# Substitutions in a minibinder against a PBS lyase

A phenylalanine on the surface of the target, a PBS lyase from Methanomicrobiales, lies against two helices of a 76-residue minibinder. The same site holds a methionine, two tryptophans and several arginines. Every structure and binding outcome described here comes from computational prediction, with nothing measured.

Target sequence: MPTKIQRGDEMPKASPEKERIEYLISLLRVSDIDTRWRAARTLAGLGDIALSPLLSRVYDDDDNVRLLSIWALGRMGDLRAADAVSRCRDDDNHFVKMASEGAVSRLSR

Starting binder: MSKKEIAEIAAKALRRLKREYPDNEKFQDEAEDLLIVLTQKMAEAGLSPEEVLKVFERLYDDPEFLKAFLKALEEL

In silico complex, binder last:
Amino acid sequence: MPTKIQRGDEMPKASPEKERIEYLISLLRVSDIDTRWRAARTLAGLGDIALSPLLSRVYDDDDNVRLLSIWALGRMGDLRAADAVSRCRDDDNHFVKMASEGAVSRLSR
Amino acid sequence: MSKKEIAEIAAKALRRLKREYPDNEKFQDEAEDLLIVLTQKMAEAGLSPEEVLKVFERLYDDPEFLKAFLKALEEL
């Protein structure tokens, strides 16, 4: 049975690009502000391959993950994020609200 | 509580800067980034909402402080 992989029951390894994106997203919650922002800028520069991963994080429990995912989506300029970032204008966190307003503005240009 | 107040102070500062530069989208984007980062650094340093407010009030009331802020935006 092909599900009996030599590495036991482990799922197939994610592509190097997928692993890189998940690592960058994991940096959005670290305590060091400069590390968080560098990761967010890198994610914004990856374009299409980062879209779905970032969209999945706009409701994360961590305020910095939400903030920086929304910020990065706005910087990517991909209109597929417009509804999600617009909904985040109602976030409890005022930094997230601020980034959501900025992202909506950027996507409306 | 104090984080909420600090974030509100930052949001007001950004709205004011956007009103002063309504057609300069590059400046507005750079100001947003700098204000979020600066405000998070002030909160990490333990500044109270009152102390954060004074920093941003000085931004609008002190021409030399405003010049330094705009110079930092160019280096961002």
């Amino acid at each position: 049975m092909p599900t009996k992989i030599q590495r036991g029951d482990e799922m197939p390894k994610a592509s190097p690009e997928k692993e890189r994106i998940e690592y960058l997203i994991s940096l959005l919650r670290v305590s060091d502000i400069d590390t968080r922002w560098r990761a967010a800028r890198t994610l914004a520069g990856l374009g299409d391959i980062a879209l779905s991963p970032l969209l999945s994080r706009v409701y994360d429990d961590d305020d910095n993950v939400r903030l920086l995912s929304i910020w990065a989506l706005g910087r990517m300029g991909d209109l597929r994020a417009a509804d999600a970032v617009s909904r985040c204008r109602d976030d409890d966190n005022h930094f997230v609200k601020m980034a959501s307003e900025g992202a909506v503005s950027r996507l409306s240009r | 509580m104090s984080k909420k107040e600090i974030a509100e102070i930052a949001a007001k500062a950004l709205r004011r800067l956007k009103r002063e530069y309504p057609d300069n989208e590059k400046f507005q984007d750079e100001a947003e980034d700098l204000l979020i980062v600066l405000t998070q650094k002030m909160a990490e340093a333990g500044l109270s909402p009152e102390e954060v407010l004074k920093v941003f009030e000085r931004l609008y009331d002190d021409p030399e402080f405003l010049k330094a802020f705009l110079k930092a935006l160019e280096e961002l």

Each variant carries substitutions in the binder and is compared with the reference, the best design so far. The starting binder is the first reference.

## Variant 1

If p.Ala7Glu + p.Glu25Gly + p.Leu35Glu were made, would you call the result a stronger or weaker binder?

Prediction: Much weaker. In the reference, binder Ala7 rests against target Phe95, and binder Glu25 forms a salt bridge with target Arg109. The variant cannot be placed reliably, so its contacts are unknown. A charge beside the aromatic ring, the missing acid at 25 and the loss of hydrophobic Leu35 from helix 2 could all contribute.

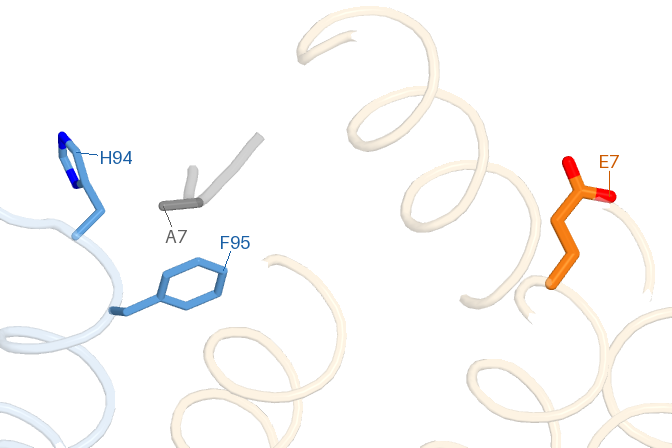
Binder p.Ala7Glu, overlaid on the reference pose near target His94 and Phe95, with the old side chain gray, the new one orange and target residues blue. Throughout, dashed lines are the polar contacts of just the one model drawn; the description keeps to bonds found in a majority of the models.

## Variant 2

What happens to binding on introducing p.Glu8Tyr + p.Leu14Asn + p.Glu25Ala?

Prediction: Binding decreases sharply. Binder Glu8 and Leu14, both in helix 1, originally meet target His94 and Met98, respectively. No dependable binding arrangement emerges for the variant. Polar asparagine is probably a poor partner for methionine, and the acid facing target Arg109 disappears again, but these effects cannot be separated.

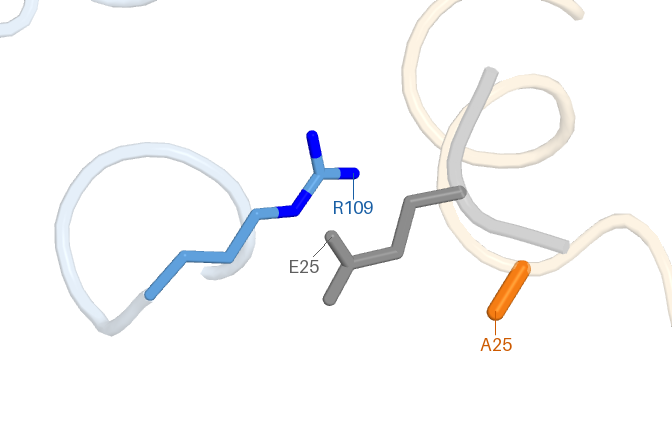
Binder p.Glu25Ala, overlaid on the reference pose beside target Arg109.

## Variant 3

In which direction does p.Asp29Trp + p.Glu32Gln push binding?

Prediction: Downward. In helix 2 of the reference, Asp29 forms salt bridges with target Arg106 and Arg109, while binder Glu32 grazes target Met98, Ala99 and Gly102. The variant's placement is uncertain. Removing two negative charges near arginines is a plausible cause, as is tryptophan's bulk.

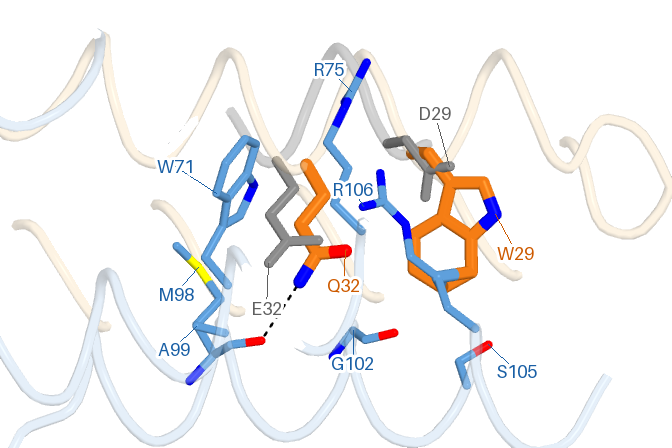
Binder p.Asp29Trp + p.Glu32Gln, with target residues including Trp71, Arg75, Met98 and Arg106.

## Variant 4

Is the p.Ala7Gly variant an improvement over the reference for binding the target?

Prediction: Yes, a large improvement. Binder Ala7 sits against target Phe95, whereas glycine only brushes target His94, Phe95 and Met98. Glycine usually destabilizes a helix, so the gain suggests that removing the methyl group lets helix 1 fit the surface more comfortably. This variant becomes the reference.

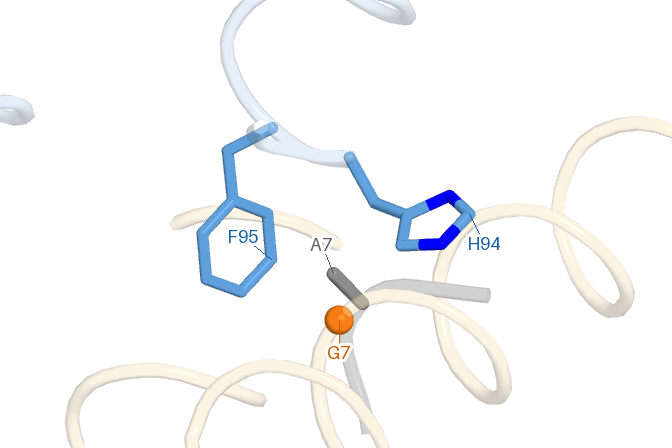
Binder p.Ala7Gly beside target His94 and Phe95.

## Variant 5

What consequence does p.Glu8Lys + p.Glu44Gln + p.Leu73Val have for binding?

Prediction: Binding becomes stronger. Binder Gln44, in helix 2, keeps glutamate's contact with target Ile33 and adds a hydrogen bond to the backbone of target Ser31. Unlike a carboxylate, its amide can donate hydrogen bonds. Binder position 8 still meets target His94 despite the charge reversal, and position 73 has no persistent target contact either way. The new bond may help, though its share is unknown. All three substitutions carry forward.

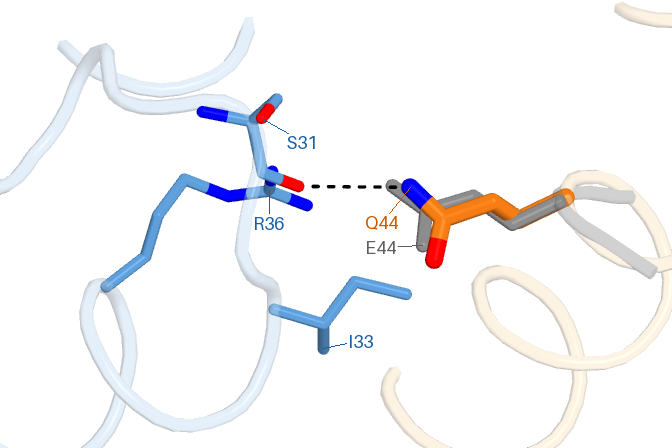
Binder p.Glu44Gln with target Ser31, Ile33 and Arg36.

## Variant 6

Does p.Leu76Ile make this a better binder?

Prediction: No, it is about the same. Leu76, the binder's terminal residue, has no regular partner on the target, and isoleucine only skims target Asp34. Such a marginal contact apparently adds little, and the reference stands.

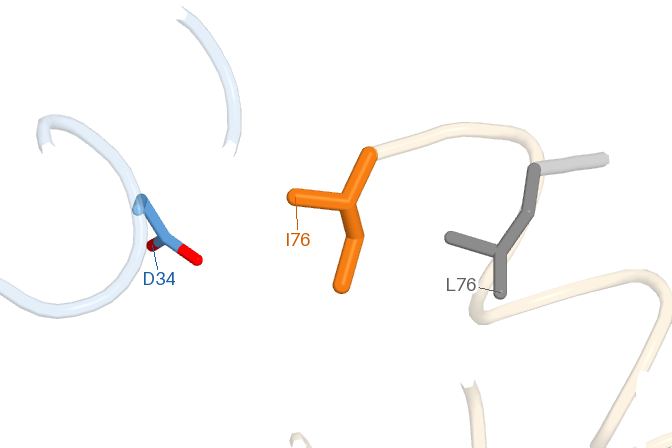
Binder p.Leu76Ile near target Asp34, with the reference overlaid on the variant's pose.

## Variant 7

Would p.Ala43His + p.Glu75Lys + p.Leu76Ile give a stronger or weaker binder?

Prediction: Neither; it is comparable to before. Binder positions 43 and 75 make no lasting target contact before or after. Binder Ile76 now lies against target Arg41 and forms a backbone hydrogen bond with it, without evident net benefit. None of the three is kept.

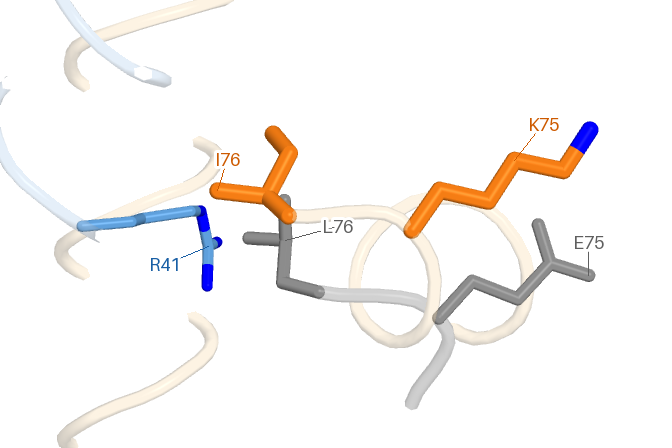
Binder p.Glu75Lys + p.Leu76Ile near target Arg41.

## Variant 8

What happens to binding with p.Arg19Lys?

Prediction: Binding stays essentially put. This helix 1 position keeps its positive charge, and neither side chain consistently reaches the target. The reference retains Arg19.

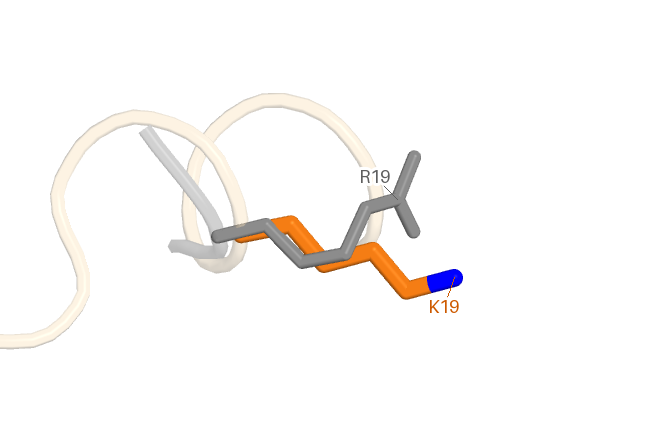
Binder p.Arg19Lys, with no target residue close enough to draw.

## Variant 9

In which direction does p.Gly7Ile push binding?

Prediction: Downward. Isoleucine finds no stable target contact in place of glycine's light ones. Along helix 1, binder Lys8 loses target His94, and binder Ala10 and Ala11 lose target Met98, suggesting that the branched side chain displaces the helix.

Contacts gained elsewhere apparently fail to compensate: a backbone hydrogen bond from binder Asp29 to target Arg106, a salt bridge from binder Asp33 to target Arg41, and binder Phe69 against target Met98. Gly7 stays.

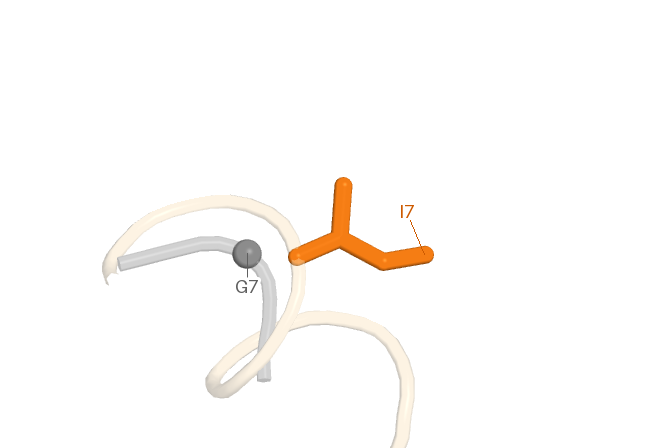
Binder p.Gly7Ile, with the reference overlaid on the variant's pose and no target residue near enough to draw.

## Variant 10

Is p.Thr39Gly + p.Phe69Gln an improvement over the reference?

Prediction: Yes, a large improvement. Binder Thr39, in helix 2, presses on target Phe95, which glycine only grazes. Binder position 69, in helix 4, has no sustained target contact with either side chain. Elsewhere, binder Val73 gains a backbone hydrogen bond to target Arg41, and binder Leu76 settles against target Asp34 and Trp37.

Making room for the target's phenylalanine would echo variant 4, but the change at 69 might also reposition the binder's tail. Neither substitution is tested alone, and both enter the reference.

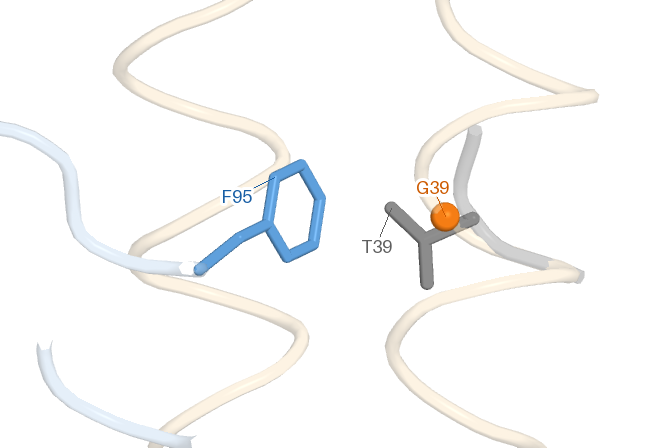
Binder p.Thr39Gly beside target Phe95.

## Variant 11

What consequence does p.Ile6Met + p.Leu35Ala + p.Leu76Ile have for binding?

Prediction: Practically none. Binder Met6 meets target Phe95 more fully than isoleucine does, while binder Ala35 keeps leucine's glancing contact with target Phe95 and Met98. Binder Ile76 holds target Asp34 but loses Trp37, and binder Gln40 gains target Ile33. These changes may cancel or each be minor. The reference is unchanged.

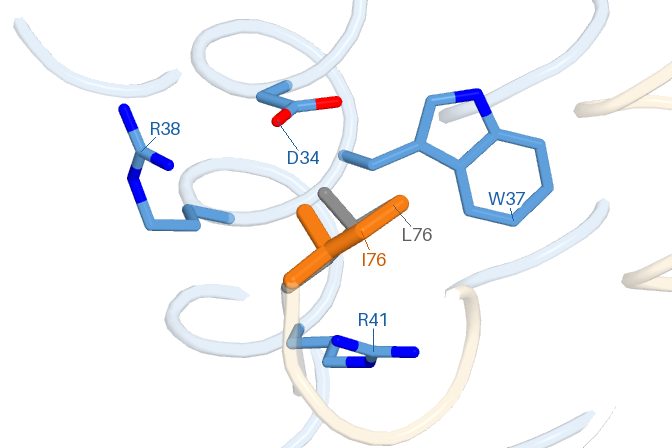
Binder p.Leu76Ile with target Asp34, Trp37, Arg38 and Arg41.

## Variant 12

Does p.Ala10Leu make this a better binder?

Prediction: No, a worse one. Either side chain at this helix 1 position contacts target Met98. Binder Lys3 gains a salt bridge to target Asp63 and contact with target Phe95, and binder Gln40 reaches target Ile33. These additions do not explain the decline, though leucine may crowd a space suited to alanine. Ala10 stays.

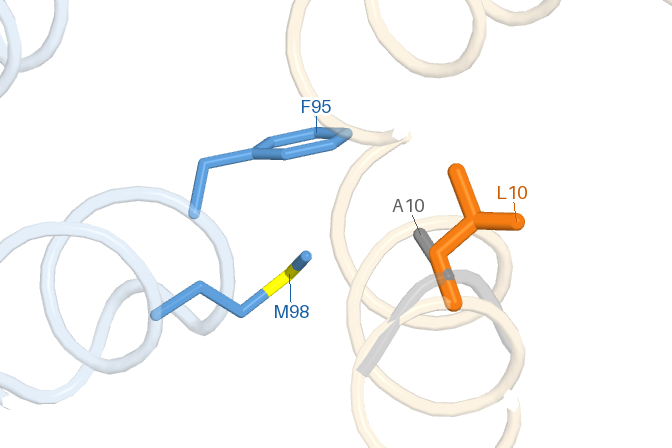
Binder p.Ala10Leu near target Phe95 and Met98.

## Variant 13

If p.Glu20Lys + p.Leu35Ala + p.Ala72Lys were made, would the binder be stronger or weaker?

Prediction: Neither; it is comparable to before. The lysines, like the residues they replace, have no regular target partner. Binder position 35 brushes target Phe95 and Met98 as either leucine or alanine, suggesting that its size matters little. The reference stands.

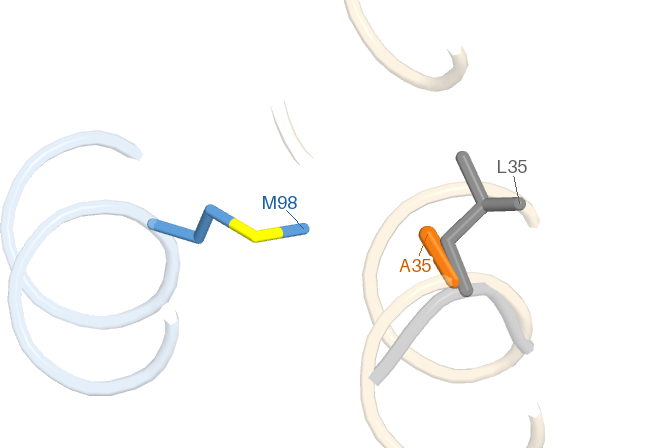
Binder p.Leu35Ala near target Met98.

## Variant 14

What happens to binding on introducing p.Leu35Ala + p.Leu76Ile?

Prediction: Binding stays about level. Binder position 35 keeps its faint contacts. Binder Ile76 again retains target Asp34 while losing Trp37, and binder Glu74 gains a backbone hydrogen bond to target Arg41. The tail seems able to trade contacts at little cost. Neither substitution is kept.

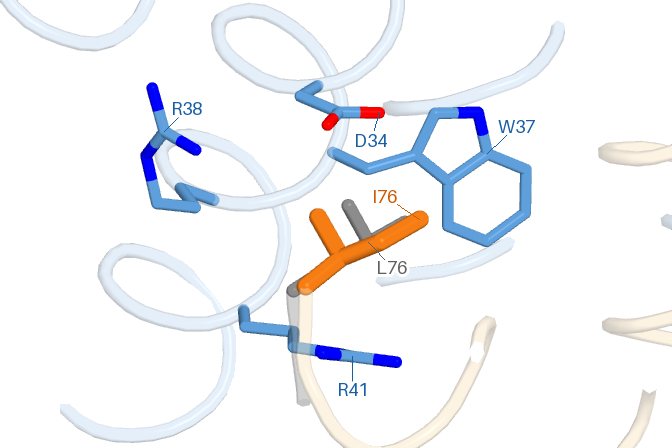
Binder p.Leu76Ile beside target Asp34, Trp37, Arg38 and Arg41.

## Variant 15

In which direction does p.Ile6Met + p.Leu47Tyr + p.Ala72Lys push binding?

Prediction: Nowhere appreciable. Flexible methionine at binder position 6 turns a light touch on target Phe95 into fuller packing, while binder positions 47 and 72 remain without firm target contact. Extra packing on the ring again brings no apparent gain, and the reference holds.

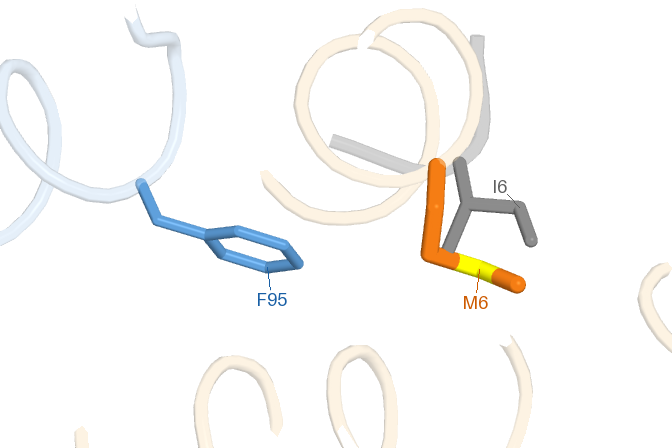
Binder p.Ile6Met beside target Phe95.

## Variant 16

Is p.Leu76Ile alone an improvement over the present reference?

Prediction: No, it is on par. Binder Ile76 keeps target Asp34, gives up target Trp37 and adds a backbone hydrogen bond to target Arg38. The two hydrophobic isomers appear interchangeable here, and Leu76 stays.

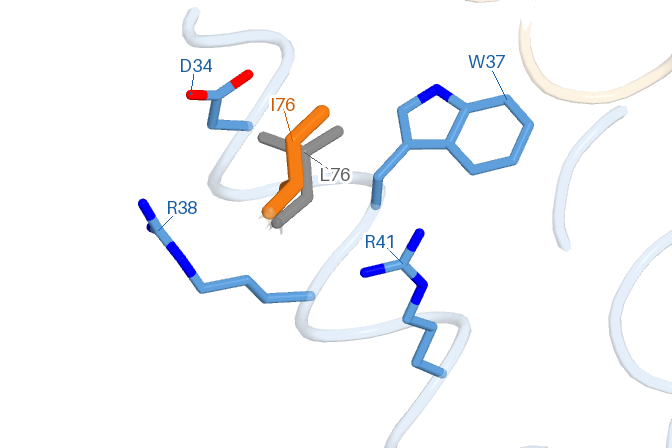
Binder p.Leu76Ile near target Asp34, Trp37, Arg38 and Arg41.

## What does this target want from a binder?

The best design is variant 10, predicted to bind far better than the start, with a confidently modelled interface. It carries p.Ala7Gly + p.Glu8Lys + p.Thr39Gly + p.Glu44Gln + p.Phe69Gln + p.Leu73Val.

Final binder: MSKKEIGKIAAKALRRLKREYPDNEKFQDEAEDLLIVLGQKMAQAGLSPEEVLKVFERLYDDPEFLKAQLKAVEEL

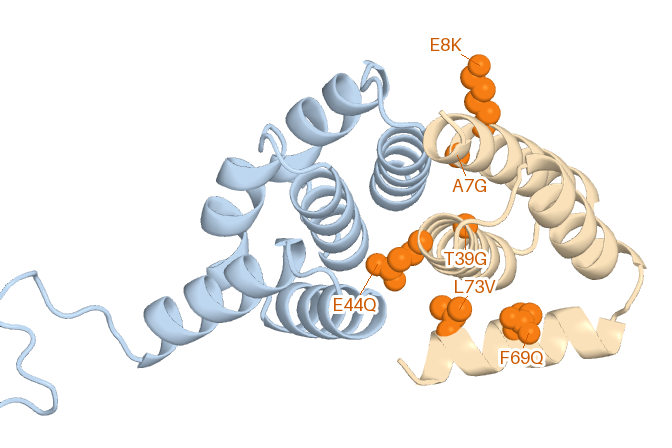
The final complex, with the target pale blue, the binder pale orange and side chains that differ from the start as orange spheres.

The predictions favor small binder residues facing target Phe95 and Met98. Single substitutions support glycine at 7 and alanine at 10, while glycine at 39 is supported only together with Gln69. Hydrophobic contacts accompany them: binder Ala11 and Leu14 meet target Met98, binder Val37 meets target Trp37, and binder Ile36 spans target Trp37, Leu67, Phe95 and Met98.

The favored design also sets helix 2 acids against the target's arginines. Binder Glu25, Asp29 and Glu32 between them engage target Arg106 and Arg109, and binder Asp33 bonds to target Arg75 and Trp71. Farther along, binder Gln40 hydrogen-bonds to target Arg36, Trp37 and Asn64, binder Lys41 pairs with target Asp34, and binder Gln44 reaches the backbone of target Ser31. None of these positions is tested singly.

Conservative substitutions at binder positions 19 and 76 make little predicted difference. The predictions argue against bulky side chains at 7 and 10 and, less certainly because the evidence comes from combined substitutions, against removing the acids at 25, 29 and 32 or making position 14 polar.